Fitting a nanobody to a helix and a strand of a GPW/gp25 family protein

A site that mixes greasy and polar groups asks two things of a binder: it must cover the nonpolar surface, and it must replace the hydrogen bonds that polar groups lose when water is displaced. The site on this GPW/gp25 family protein from Moraxella is such a mixture. A helix presents aliphatic side chains, a tyrosine and an aspartate, while nearby strands offer small residues, charges and backbone groups.

The target sequence is: MISRHDGQVMSHIDQIRQSITDILTTPVGSRVMRRDYGSLLPELIDRPIDDVLILQAYSAIYTALLRWENRVIIEAISIGQVKQGILEVRLYAHLAEFGVDGVLDVGVALS

The starting nanobody (VHH) is: QVQLVESGGGLVQPGRSLRLSCAASGYTVSLYETAWYRQAPGKQRELVASIFAIGKPKYADSVKGRFTISRDNGKNTVYLQMNSLKPEDTAVYYCNVDNSDYWGQGTQVTVSS

Backbone model:
Amino acid sequence: MISRHDGQVMSHIDQIRQSITDILTTPVGSRVMRRDYGSLLPELIDRPIDDVLILQAYSAIYTALLRWENRVIIEAISIGQVKQGILEVRLYAHLAEFGVDGVLDVGVALS
Amino acid sequence: QVQLVESGGGLVQPGRSLRLSCAASGYTVSLYETAWYRQAPGKQRELVASIFAIGKPKYADSVKGRFTISRDNGKNTVYLQMNSLKPEDTAVYYCNVDNSDYWGQGTQVTVSS
């Protein structure tokens, strides 16, 4: 965790987390001016939770973040259990602007 | 139902090696984070090593260079290779799927002269 004494860093990290949440929850093709923005993760809505779904979720997360959020370098991804329609995603990332490693937890609503 | 069975512990002399096994059922080890924890008497359970679906494994500083986490997807099993064991490594070792309430009985490792 980055220190709370660095309010500027906390604001930028919150912006990155919000950007990641927006990327992962925006269906590809849903923005008028940027149809390729977003991820395929919302297409997994209402599907049974199984190994195929989890593989598809990893692929959707990784490819979308690689394309749209270049302020992080993803070192590892962990997907947790779906709770109340929320997919918990933990990103182990290097935050290039700050030269530090961090853990970013993002909940993604699937419905 | 997720089940995790730890094995491979024992009593060994300092400097020796052990390989712990975590046989998993009810989840696919290649798709989820699996971690080894240890708990010495009177101490809190501490993270030792993690292996991820995507990314390189991570290790506690106290075991880096000595312990290696790995998996065999065909056997759905995660391993902890523990080399150069020290008395301070004495503990019950547990494997766990990340954010899971599922804990096995663990396997005892005792490093003693």
């Amino acid at each position: 965790m980055i220190s709370r004494h660095d309010g500027q860093v906390m604001s930028h990290i919150d912006q990155i987390r919000q950007s990641i949440t927006d990327i992962l929850t925006t269906p590809v093709g849903s923005r008028v001016m940027r149809r390729d923005y977003g991820s395929l993760l919302p297409e997994l809505i209402d599907r049974p939770i199984d190994d195929v779904l989890i593989l598809q979720a990893y692929s959707a997360i990784y490819t979308a973040l690689l394309r749209w959020e270049n302020r992080v370098i993803i070192e590892a991804i962990s997907i947790g259990q779906v709770k109340q329609g929320i997919l918990e995603v933990r990103l182990y990332a290097h935050l290039a602007e700050f030269g530090v490693d961090g853990v970013l937890d993002v909940g993604v609503a699937l419905s | 139902q997720v089940q995790l069975v730890e094995s491979g512990g024992g009593l060994v002399q300092p400097g020796r090696s052990l390989r712990l096994s975590c046989a998993a059922s009810g989840y696919t080890v290649s798709l989820y984070e699996t971690a080894w924890y240890r708990q010495a008497p009177g101490k809190q359970r501490e993270l030792v090593a993690s292996i991820f679906a995507i990314g390189k494994p991570k290790y506690a500083d106290s075991v880096k260079g000595r312990f290696t986490i790995s998996r065999d997807n065909g056997k759905n099993t995660v391993y902890l290779q523990m080399n150069s064991l020290k008395p301070e490594d004495t503990a019950v070792y547990y494997c766990n799927v990340d954010n899971s309430d599922y804990w096995g009985q663990g396997t005892q490792v005792t490093v003693s002269s």

All structures and outcomes described here are computed predictions, and none has been measured. Residues are numbered sequentially along each chain, without an antibody numbering scheme. Each step makes substitutions in the baseline, meaning the best design so far, and is judged against it.

At the start, the binder's CDR1 loop lies against the helix. Binder T28 hydrogen bonds to target D51, binder L31 rests on target D51 and L55, and binder Y32 meets target I54. In CDR2, A53 and I54 lean on target Y58, F52 covers target A76 and Y92, and K58 also reaches target Y92. Binder E33 hydrogen bonds to target S78 and Y92, and D98 in CDR3 bonds to the same serine.

Step 1, I54N/G55M, is predicted to impair binding severely. In the baseline, binder I54 lies against target Y58 and makes a backbone-to-backbone hydrogen bond with target I77, while binder G55 grazes target E75 and A76. The variant cannot be placed reliably, so its contacts are unknown. A polar amide may suit the tyrosine ring poorly, or methionine may need more room than is available.

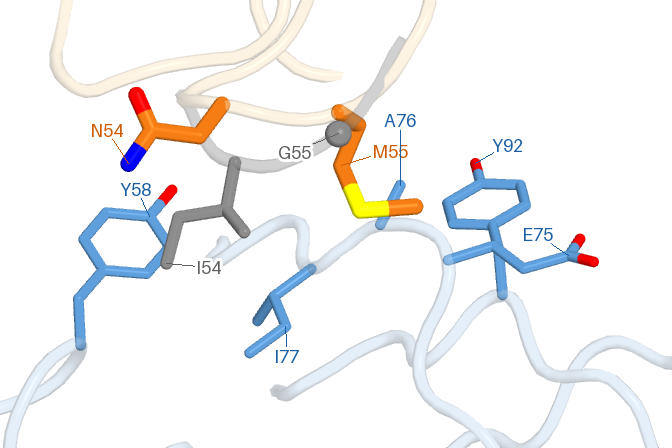
I54N/G55M is overlaid on the baseline pose near target Y58, E75, A76 and I77, with old side chains in gray, new ones in orange and target residues in blue. Throughout, dashed lines are the polar contacts of just the one model drawn; some don't hold up in repeat predictions, and the text doesn't count them.

Step 2 makes the substitution L31V, and predicted binding is essentially unchanged. Valine keeps leucine's contacts with target D51 and L55 and its backbone hydrogen bond to target Y58, and it also touches target I54. Elsewhere, the backbone bond between binder I54 and target I77 disappears. A shorter aliphatic side chain appears adequate on this helix, but the baseline keeps L31.

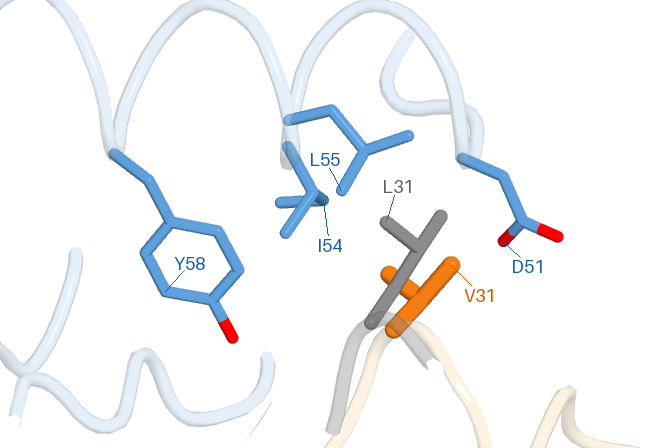
L31V is shown with target D51, I54, L55 and Y58.

In step 3, T28H/F52Y/G55Y is predicted to impair binding greatly. It replaces the threonine that bonds to target D51, adds a hydroxyl to the ring covering target A76 and Y92, and puts a large ring where glycine approaches the strand. No dependable model of the complex results. Crowding at the strand is plausible, although any of the three substitutions could be responsible.

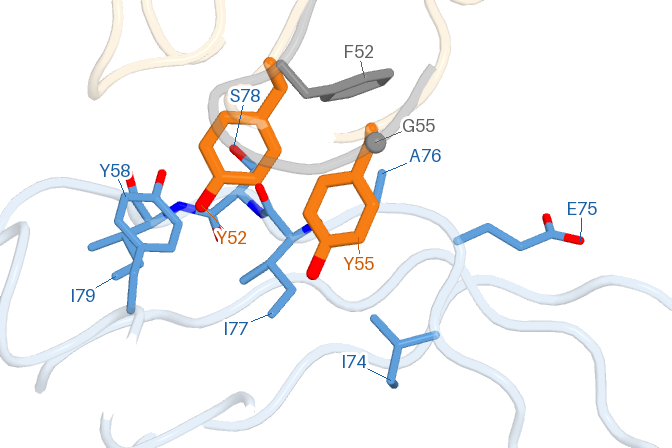
F52Y and G55Y are overlaid on the baseline pose beside target Y58 and residues I74 to I79.

Step 4 combines L31G/E33N/Y102F and is predicted to impair binding sharply. The variant has no trustworthy placement, so only the old contacts offer clues. Glycine removes the side chain that covered target D51 and L55, and asparagine may be too short to reproduce glutamate's hydrogen bonds to target S78 and Y92. Binder Y102 had no consistent contact, which makes it a less obvious suspect.

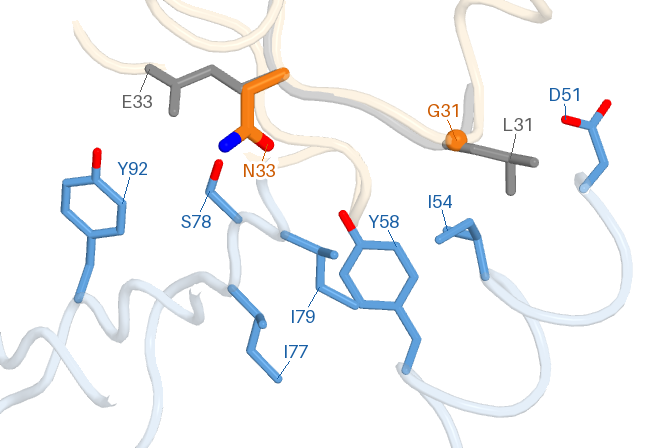
L31G and E33N are superimposed on the baseline pose with target D51, I54, Y58, S78 and Y92.

Step 5, L31I/K58Y/D98L, leaves predicted binding about where it was. Isoleucine behaves like the earlier valine, preserving the helix contacts and adding target I54. The tyrosine at binder position 58 loses lysine's contact with target Y92. Leucine at binder position 98 exchanges a hydrogen bond to target S78 for packing against target S78, G80 and R90. Meanwhile, binder Y32 moves from target I54 to G80 and Q81, the backbone of binder N99 bonds to target K83, and the backbone bond to target I77 is lost. Gains and losses may cancel, and the starting design remains the baseline.

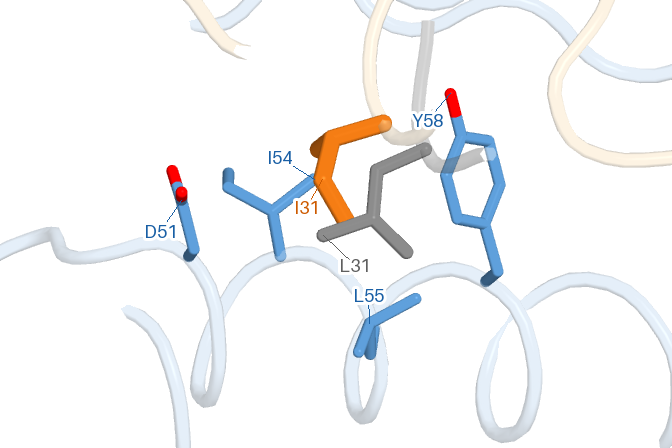
L31I is shown against target D51, I54, L55 and Y58.

With F52W/I54Y/G55A, step 6 is predicted to impair binding heavily. All three substitutions enlarge CDR2 residues that lie close to the target: F52 at target A76 and Y92, I54 at target Y58 and I77, and G55 at target E75 and A76. No convincing bound arrangement emerges, perhaps because the added bulk holds the loop away from the strand.

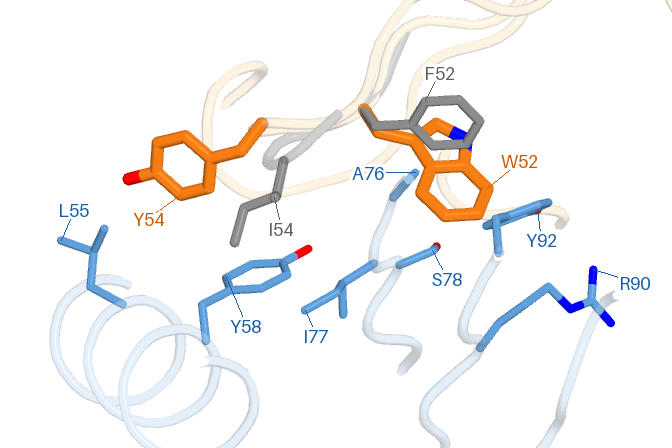
F52W and I54Y are laid onto the baseline pose near target Y58, A76, I77 and Y92.

Step 7 makes G55E alone, which is predicted to impair binding severely. Glycine only brushes target E75 and A76, yet replacing it is enough to leave the binder without a reliable position. Repulsion from target E75 could contribute. However, the variants carrying methionine, tyrosine or alanine here also fared badly, albeit alongside other substitutions. An inference that fits them all is that this position has little room, or needs a backbone shape that glycine adopts most easily.

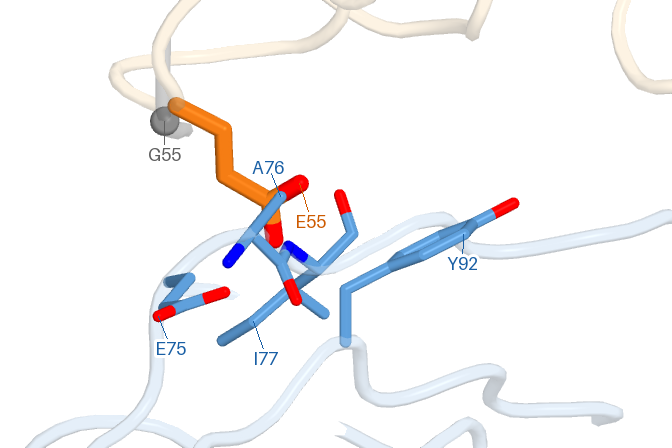
G55E is overlaid on the baseline pose next to target E75, A76, I77 and Y92.

Step 8, N99T/S100Y, is predicted to improve binding. Neither original CDR3 residue engages the target consistently. Binder T99 now hydrogen bonds to the backbone of target I79, lies against target G80 and Q81, and bonds to Q81 through its own backbone. Binder Y100 also rests on target Q81, and binder D98 gains a salt bridge to target R90. The benefit probably comes from extending the interface along the strand, though it cannot be divided between the two substitutions. Both enter the baseline.

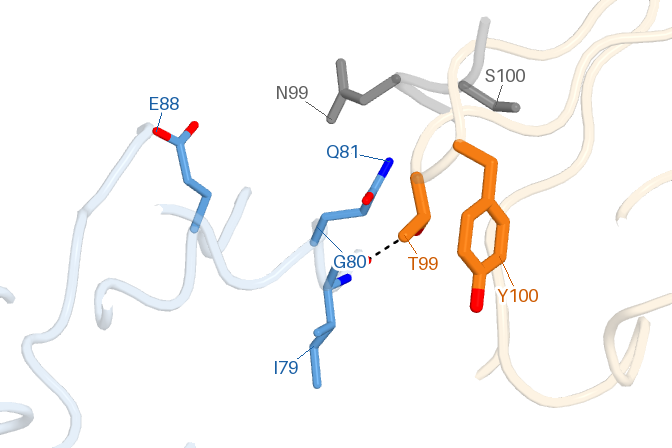
N99T/S100Y is shown with target I79, G80, Q81 and E88.

In step 9, Y32N/E33L/D98S is predicted to impair binding greatly. In the new baseline, binder Y32 skims target I54, Y58 and I79, binder E33 bonds to target S78 and Y92, and binder D98 pairs with target R90. Leucine cannot make glutamate's side-chain hydrogen bonds, serine cannot form a salt bridge, and asparagine offers less surface than tyrosine. These are possible causes only, since the variant's position on the target is uncertain.

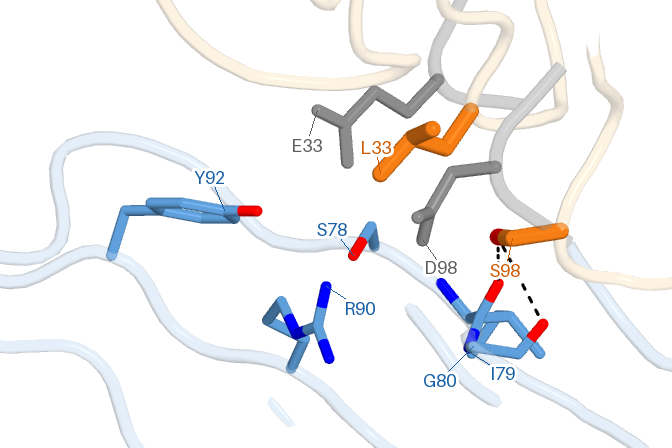
E33L and D98S are shown near target S78, G80, R90 and Y92.

Step 10 introduces A53Y/K58L/Y100S and is predicted to impair binding. Binder Y53 keeps alanine's contact with target Y58 and adds target I77. Binder K58, which in this baseline pairs with target E75 and lies on Y92, becomes a leucine that only grazes target V103, and binder S100 retains little contact with target Q81. The whole binder shifts. Its Y32 gains hydrogen bonds to target D51, its E33 trades target Y92 for a salt bridge to R90, and its I54 leaves target Y58 and I77. With so much rearranged, no single substitution can be blamed, and none is kept.

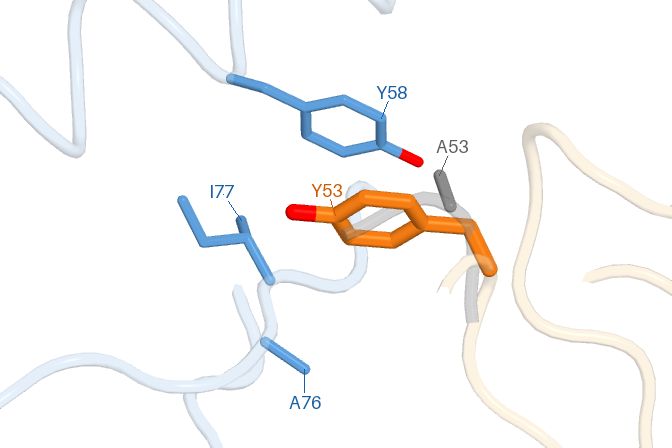
A53Y is shown with target Y58, A76 and I77.

Step 11 introduces A53S/K56R/D98N and is predicted to improve binding. Serine touches target Y58 as alanine did. Binder R56 forms a salt bridge with target E75, which lysine scarcely reached, while binder N98 gives up the bridge to target R90 for a hydrogen bond to target S78. Binder Y32 now bonds to the backbone of target D50 and to both backbone and side chain of target D51. These gains apparently outweigh the loss of binder E33's bond to target Y92 and of binder I54's contacts with target Y58 and I77. All three substitutions are carried forward, their separate contributions unknown.

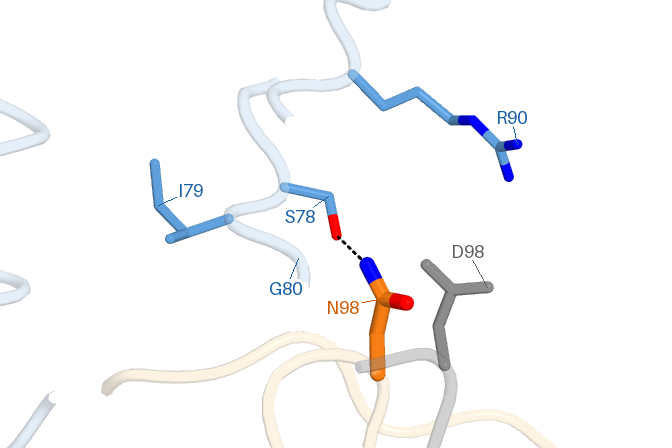
D98N is shown beside target S78, I79, G80 and R90.

T28D/S53R, in step 12, is predicted to impair binding. Binder T28 hydrogen bonds to target D51 through its side chain, whereas aspartate does so through its backbone and brings a like charge close. Binder R53 still lies against target Y58. Binder Y32 loses its bond to the backbone of target D50, and binder Y100 loses the bond it makes in this baseline to the backbone of target I49. Repulsion near target D51 is a reasonable explanation, but the arginine may share the cost. The baseline stands.

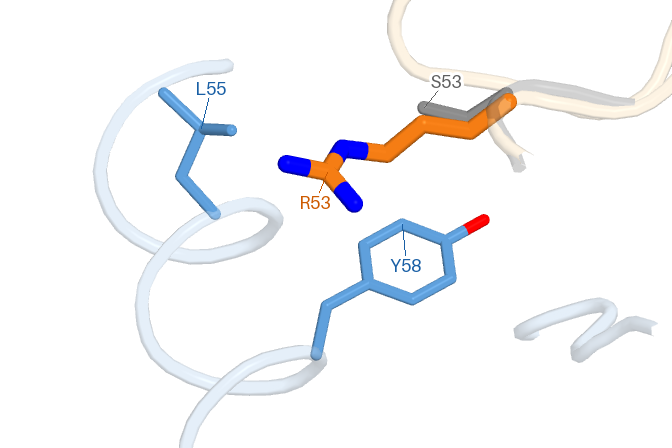
S53R is shown with target L55 and Y58.

Step 13 makes S53Y alone, which is predicted to improve binding. Where serine touched only target Y58, tyrosine spans target L55 and Y58, and binder T28 adds a backbone hydrogen bond to target D51. The ring probably covers more of the helix's nonpolar face, and it joins the baseline. The same tyrosine appeared in step 10, so that setback likely arose from the accompanying substitutions or the different background.

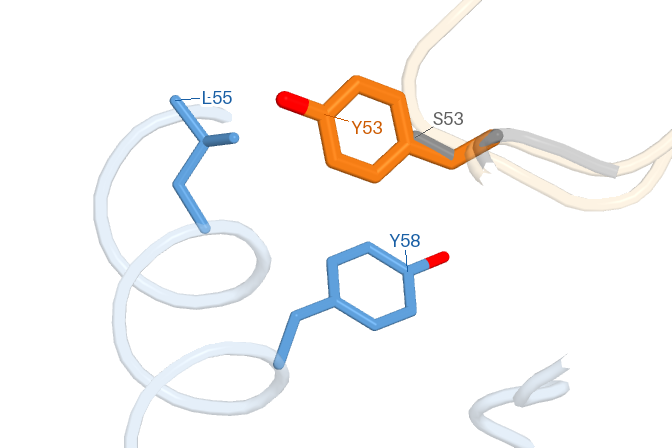
S53Y is shown with target L55 and Y58.

In step 14, G55N/N98L is predicted to impair binding sharply. Binder N55 has no lasting target contact, and binder L98 replaces the hydrogen bond to target S78 with packing against target G80. CDR2 rearranges: its Y53 leaves target L55, touches target I77 and bonds to target Y62, while its I54 meets target A76. Leucine at binder position 98 was tolerated within step 5, whereas every variant lacking G55 has fared badly. Losing the glycine is therefore the likelier cause, though this step does not isolate it.

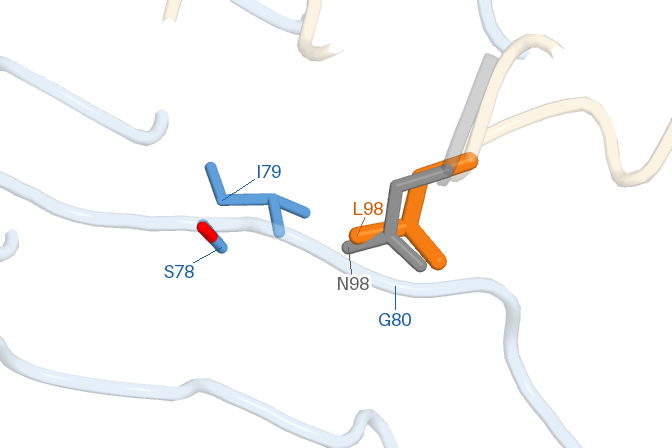
N98L is shown near target S78, I79 and G80.

Step 15, Y100K, has no appreciable effect on predicted binding. Lysine hydrogen bonds to the backbone of target I49 just as tyrosine does, and binder T99 gains packing against target I79. In this arrangement, a long side chain ending in a hydrogen bond donor seems sufficient, with or without a ring. The baseline retains Y100.

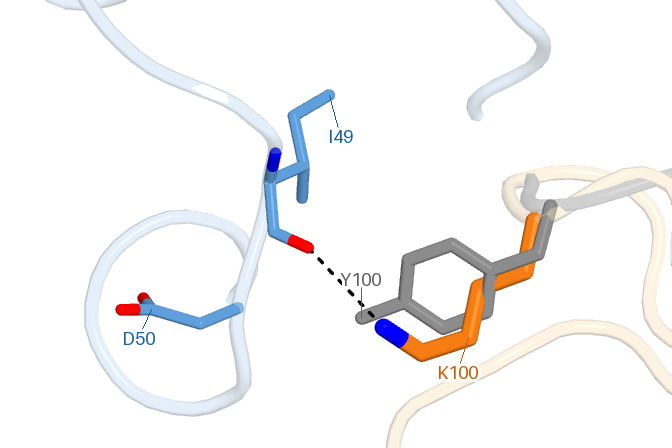
Y100K is shown beside target I49 and D50.

Step 16, V29I/Y53S, is predicted to impair binding greatly. Binder position 29 has no regular target contact with either side chain. Serine at binder position 53 loses tyrosine's contacts with both target L55 and Y58, and binder Y100 now rests against target I49 without its hydrogen bond. Removing the ring probably explains part of the loss. Yet serine served in an earlier baseline, so V29I may also contribute, in a way the contacts do not explain. Neither substitution is kept.

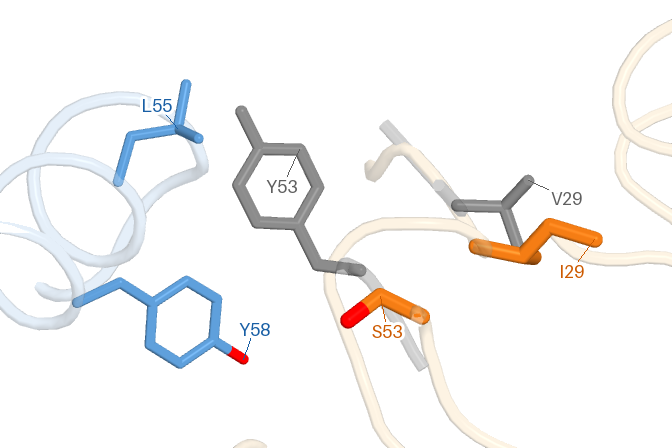
V29I/Y53S is shown with target L55 and Y58.

The best design is the baseline established in step 13. Relative to the start it carries A53Y/K56R/D98N/N99T/S100Y, which together are predicted to improve binding greatly, and its interface is modelled with confidence.

Its sequence is: QVQLVESGGGLVQPGRSLRLSCAASGYTVSLYETAWYRQAPGKQRELVASIFYIGRPKYADSVKGRFTISRDNGKNTVYLQMNSLKPEDTAVYYCNVNTYDYWGQGTQVTVSS

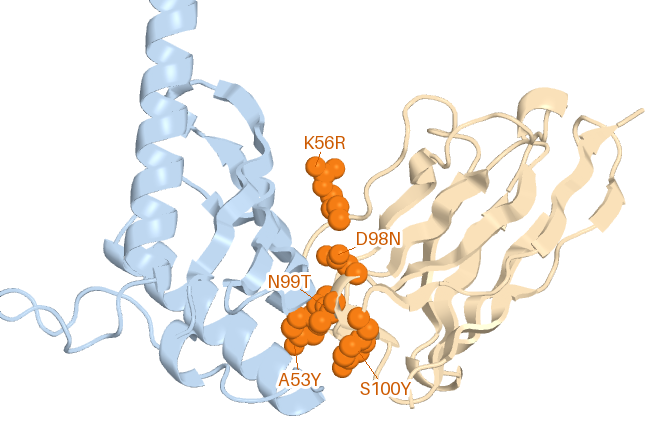
The whole final complex is shown with the target in pale blue, the binder in pale orange and the side chains that differ from the start as orange spheres.

On the target helix, the predictions favor nonpolar cover bordered by hydrogen bonds. Binder position 31 suits an aliphatic side chain over target I54 and L55, with leucine, valine and isoleucine all appearing acceptable. Binder position 53 does best with tyrosine across target L55 and Y58, the only improvement traced to a single substitution. Binder T28 and Y32 supply neutral hydroxyl groups to target D51 and the neighboring backbone.

Along the strands, the favored design places binder F52 over target A76 and Y92, with binder K58 also against Y92, and offers target S78 polar partners in binder E33 and N98. Binder T99 bonds to the backbone of target I79, and a long donor at binder position 100, tyrosine or lysine, reaches the backbone of target I49. Binder R56 belongs to a favorable combination, although its salt bridge to target E75 is not among the final design's main contacts.

Above all, the predictions favor keeping glycine at binder position 55, despite its slight contact with the target. Less certainly, because the evidence comes from combined substitutions, they argue against an acid at binder position 28, extra bulk at 52 and 54, and removing the aliphatic side chain at 31 or the glutamate at 33.